# Fitting a nanobody to a pyridoxamine 5'-phosphate oxidase family protein

The target was a bacterial protein of the pyridoxamine 5'-phosphate oxidase family. Its site spanned strands, helices and loops, mixing hydrophobic side chains with polar and charged ones.

Target sequence: MDTLKEFQKMMAEQTDLALATVGADGIPNVRVVNYYFNPENNVIYFATFKNNDKVKEIKQNQNVAFTTIPKKENEHIKAKGIAIKSKKSIFDLADCFCEKIPDYRETIEYGGKSLIVYEIHFKTATVVLDLSNIKTLKL

Starting nanobody (VHH): QLQLVESGGGLVQAGGSLRLSCTASGSVIVWGWFRQGPGKEREFVAYIYLDGGSKYYADSVKGRFTISRDNAKNTLYLQMNSLKSEDTAVYYCAASETPRFVIQVWGKGTRVTVSS

Residues are numbered sequentially along each chain, not by an antibody scheme. Every structure and every effect on binding came from computational prediction rather than measurement.

## Trial 1: Y56R

Binder Y56 became arginine in a starting design that had no reliable placement on the target. Predicted affinity fell, and the start remained the running best. The variant's placement was also uncertain, so contacts could not explain the result.

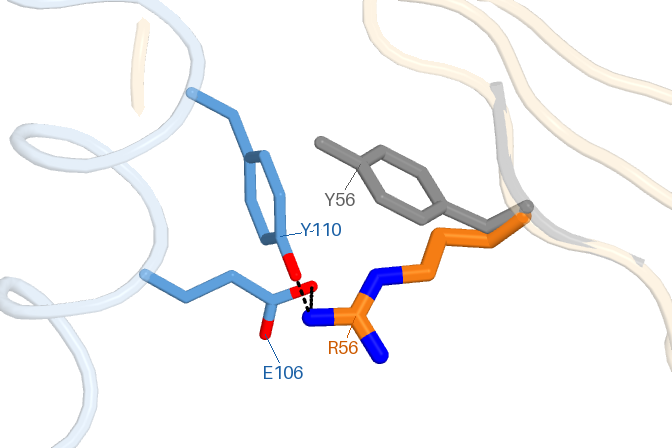
Y56R near target E106 and Y110, with the old binder laid onto the new pose, the old side chain gray, the new one orange and target residues blue. Only one of the repeated predictions is pictured each time, with dashes for its possible hydrogen bonds; some don't hold up in repeat predictions, and the text doesn't count them.

## Trial 2: S54E

Glutamate replaced binder S54, which likewise had no defined partner. The calculation favored the swap, and it was kept. The nanobody now took a definite position, with its E54 forming a salt bridge to target K54. That charge pair probably helped settle its orientation.

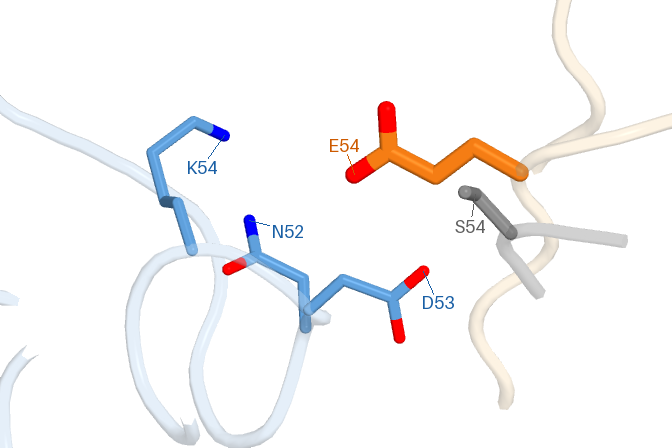
S54E beside target N52, D53 and K54.

## Trial 3: E54D, Y56H, I103L

In the running best, binder E54 paired with target K54, Y56 rested against target N52, and I103 met target T107 through packing and a backbone hydrogen bond. Swapping all three brought a predicted loss, and the set was dropped. The pose became uncertain. The shorter aspartate may have reached the lysine less easily, though its effect was not isolated.

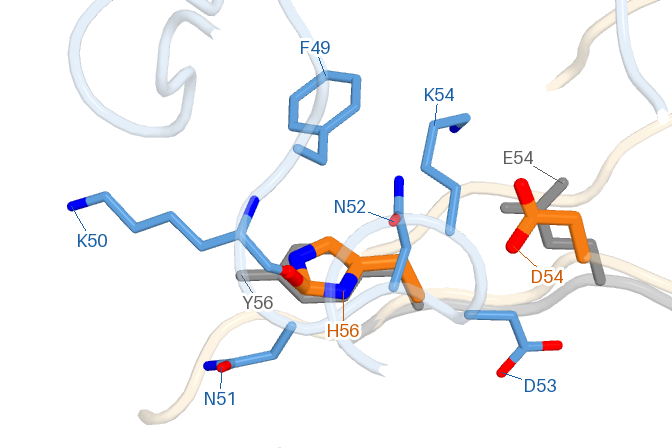
Y56H and E54D with target residues F49 through K54.

## Trial 4: Y47M, I103S

Methionine replaced binder Y47, which lay against target F49, and serine replaced I103, the partner of target T107. The pair was disfavored by the calculation and discarded. No dependable pose remained, possibly because aromatic and aliphatic packing surfaces had been removed together.

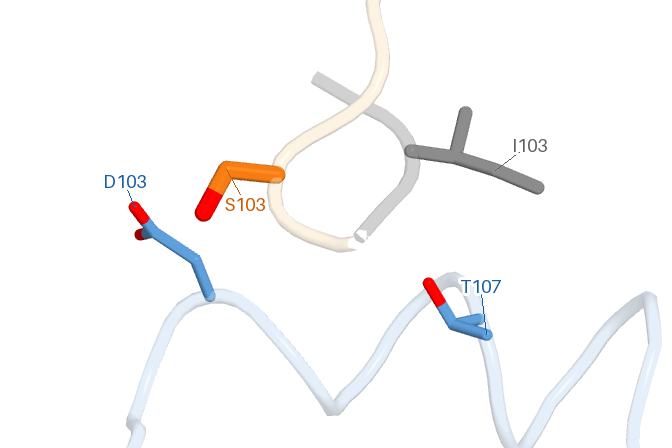
I103S near target D103 and T107, with the variant laid onto the earlier design's pose.

## Trial 5: R100N, F101I, V102H, I103Y

These swaps altered CDR3, the nanobody's third binding loop. Its R100 formed a salt bridge with target D16, F101 touched target F49, V102 lay against target D103 and Y104, and I103 met target T107. Predicted affinity fell, leaving the running best unchanged. The variant could not be placed reliably; losing the charge pair was one possible cause.

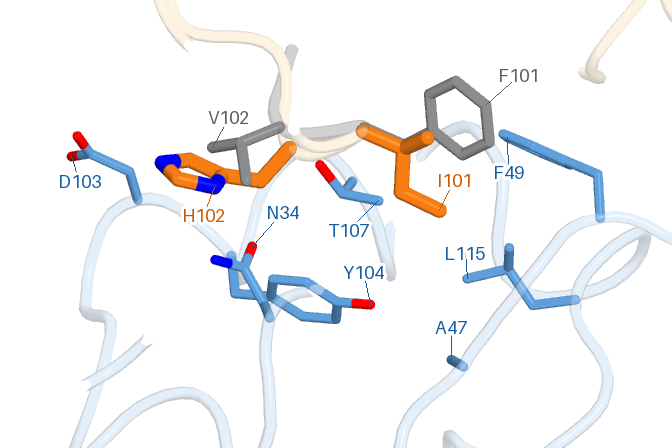
F101I and V102H among target N34, F49, D103, Y104 and T107.

## Trial 6: Y47I, R100Y, V102H, I103S

This set changed binder Y47, R100, V102 and I103, which contacted target F49, D16, the D103/Y104 pair and T107, respectively. A large predicted loss followed, and nothing was retained. The pose was unresolved, plausibly because several supports had been disturbed at once.

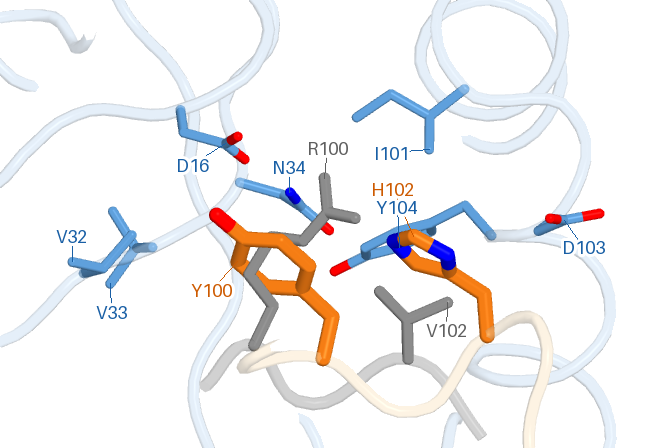
V102H and R100Y near target D16, V32, N34, D103 and Y104.

## Trial 7: Y56F, F101L, V102L, I103Q

Binder Y56, beside target N52, lost its hydroxyl, while F101, V102 and I103, which covered target F49, D103, Y104 and T107, were also replaced. The calculation strongly disfavored the combination, and it was set aside. Without a trustworthy pose, the loss could not be traced to any contact.

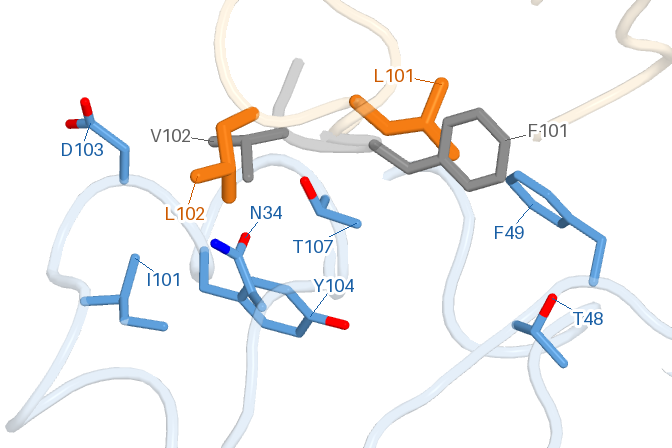
F101L and V102L with target N34, F49, D103, Y104 and T107.

## Trial 8: E97R, P99Y, F101I, I103F

Before these swaps, binder E97 had no persistent partner, P99 grazed target V32, F101 lay against target F49, and I103 engaged target T107. Predicted affinity rose, and all four joined E54 in the running best.

Binder R97 remained unpaired, Y99 still grazed target V32, and I101 kept the contact with target F49. Binder F103 retained the backbone hydrogen bond but not the packing. Nearby, binder R100 gained a hydrogen bond to target T15, and Q104 settled against target D103. The loop may have seated better as a whole.

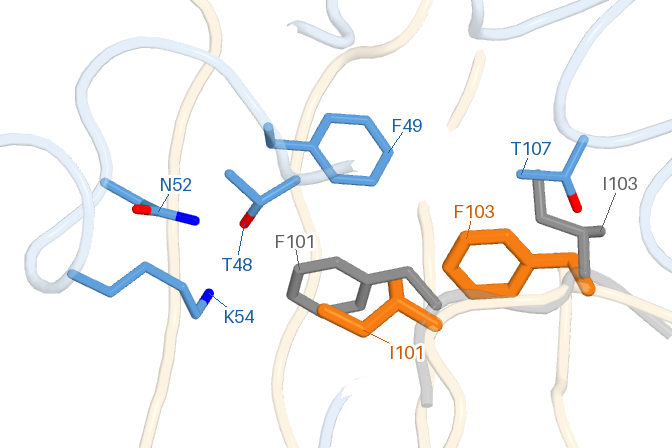
F101I and I103F near target F49, N52, K54 and T107.

## Trial 9: Y49I, R100G

Binder Y49, which lacked a stable contact, became isoleucine, and R100 became glycine. The arginine had a salt bridge to target D16, a hydrogen bond to target T15 and packing against target N34, but sat close to the target's positive K71. The result was a predicted gain, and both swaps were carried forward.

Binder I49 found no partner, and G100 only brushed target V32 and N34. Binder I101, however, gained backbone hydrogen bonds to target N34 and T107 and packing against target Y104. Glycine may have let the main chain approach while relieving charge repulsion, although it was not tested alone.

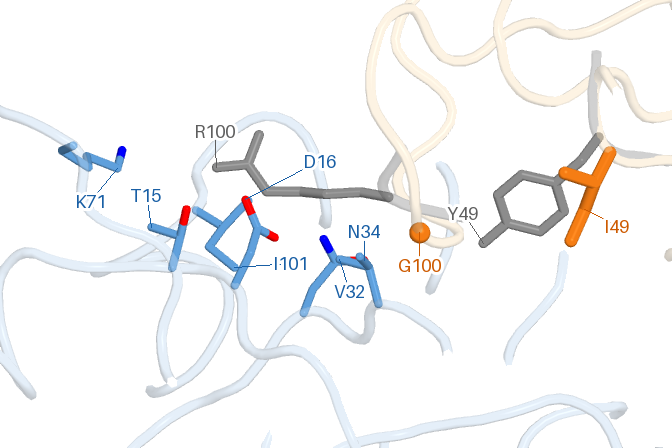
R100G and Y49I with target T15, D16, V32, N34 and K71.

## Trial 10: V102E

Glutamate replaced binder V102, which nestled among target N34, I101, D103 and Y104. Predicted affinity fell sharply, so valine stayed. The glutamate kept most of the packing and hydrogen-bonded to target N34, but its carboxylate lay near target D16. Repulsion, together with the cost of partly burying a charge, probably outweighed the new bond.

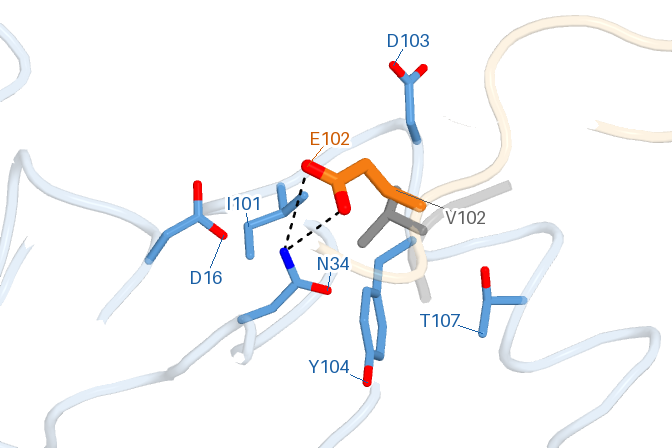
V102E amid target D16, N34, I101, D103 and Y104.

## Trial 11: W31M, E54D, V102A, Q104S

Neither binder W31 nor, by this stage, E54 contacted the target consistently. Binder V102 occupied the same niche, and Q104 leaned on target D103. The four swaps left predicted affinity about level and were not adopted.

Binder A102 touched only target D103 and Y104, while S104 preserved its predecessor's contact. Binder I101 exchanged packing against target L115 for T107, and binder D59 gained a hydrogen bond to target N51. These changes may have offset one another.

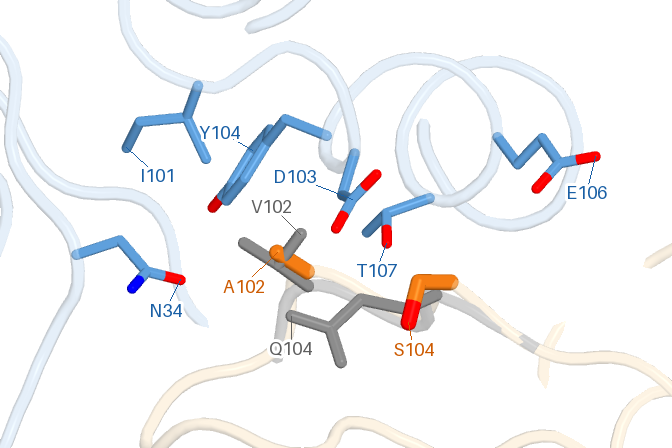
V102A and Q104S beside target N34, I101, D103 and Y104.

## Trial 12: V30T, Y99L, V102A, Q104S

The same swaps of binder V102 and Q104 came with changes to V30, which had no regular partner, and Y99, now resting on target V32. Again the prediction hardly moved, and the running best stood. Binder L99 still covered target V32, A102 made fewer contacts than valine, and I101 lost target L115. Leucine and alanine thus appeared tolerable at these positions.

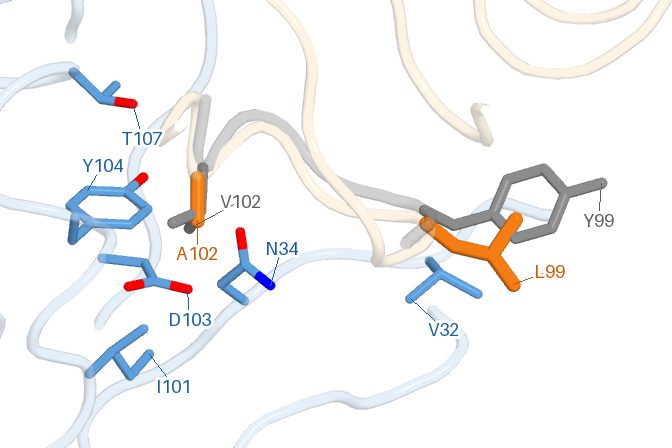
V102A and Y99L near target V32, N34, D103 and Y104.

## Trial 13: Y99K, G100P

Lysine replaced binder Y99 over target V32, and proline replaced G100, which lightly touched target V32 and N34. This produced a predicted loss, and neither was kept.

Binder K99 gained a salt bridge to target D16 and a hydrogen bond to target T15, and P100 pressed against target V32. Yet binder I101 lost its backbone bond to target N34 and its contact with target L115, while binder V102 also parted from N34. Proline's rigid ring may have distorted the loop at a cost the new polar contacts could not repay.

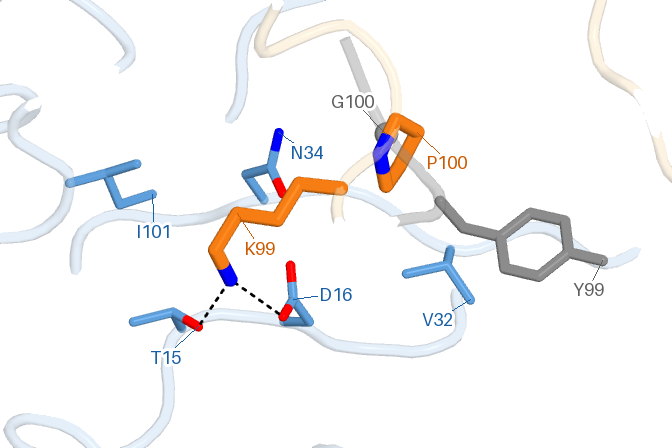
Y99K and G100P with target T15, D16, V32 and N34.

## Trial 14: I49Y, T98G, V102A, Q104G

Binder I49 reverted to tyrosine and T98 became glycine; neither had held a lasting contact. Binder V102, among target N34, I101, D103 and Y104, and binder Q104, against target D103, were both shortened. The calculation favored the set, making it the running best.

Binder A102 gained a backbone hydrogen bond to target N34, and R97 formed a salt bridge with target D103. Binder Y49 and G104 only skimmed the surface. Since V102A had also appeared in two neutral trials, the gain probably depended on its companions, perhaps through the freedom glycine gave the loop.

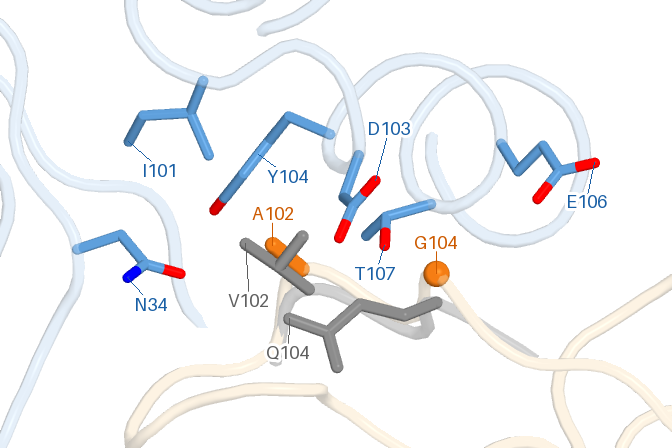
V102A and Q104G near target N34, I101, D103 and Y104.

## Trial 15: V30D, W31M, G53S

These swaps changed binder V30, W31 and G53, none of which touched the target steadily. Predicted affinity rose, and all three were retained. The new residues made no stable contacts either, but binder Y99 gained packing against target D16 and I69 and a backbone hydrogen bond to target N34. The effect was presumably indirect, by a route the contacts did not reveal.

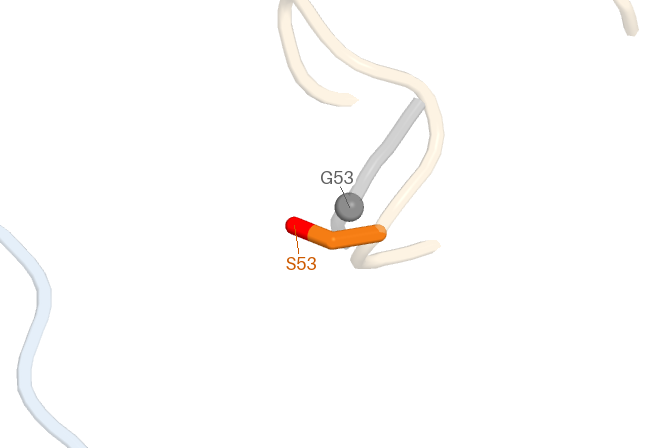
G53S, with no target residue close enough to be drawn.

## The final design

The variant from trial 15 was the overall best, with a large predicted gain over the start and a confidently modelled interface.

Final sequence: QLQLVESGGGLVQAGGSLRLSCTASGSVIDMGWFRQGPGKEREFVAYIYLDGSEKYYADSVKGRFTISRDNAKNTLYLQMNSLKSEDTAVYYCAASRGYGIAFGVWGKGTRVTVSS

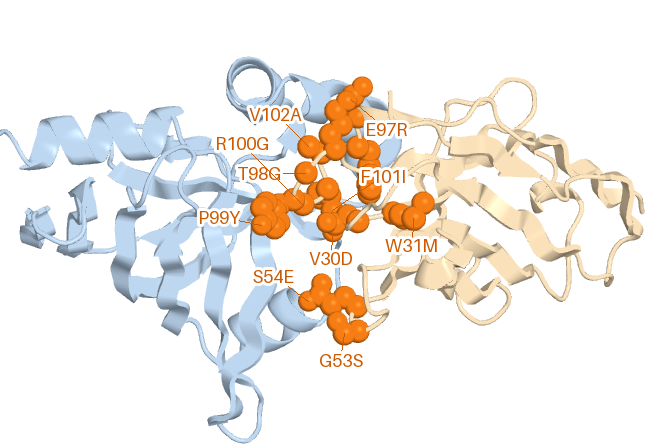
The whole final complex, with the target pale blue, the binder pale orange and side chains that differ from the start as orange spheres.

## What this target wants from a binder

The predictions favored a CDR3 whose backbone lay close to the target, with binder positions 99, 101 and 102 hydrogen-bonded to target N34, and 101 and 103 to target T107. The favored loop placed tyrosine at 99 over target V32, with leucine apparently tolerated, and isoleucine at 101 against target F49, Y104 and L115. It had glycine at 100, a small nonpolar residue at 102, phenylalanine at 103, and arginine at 97 facing target D103. Most of these preferences emerged from combined swaps.

Around the loop, aromatic side chains carried much of the modelled interface: binder F44, Y47 and Y56 met target F49, while binder F34 and W106, joined by R42, met target Y110. Glutamate at binder 54 helped establish a pose, although its salt bridge did not persist.

The predictions most clearly disfavored an acid at binder 102, near target D16. They also went against sets that removed binder Y47 or Y56, enlarged residue 102, or combined lysine at 99 with proline at 100.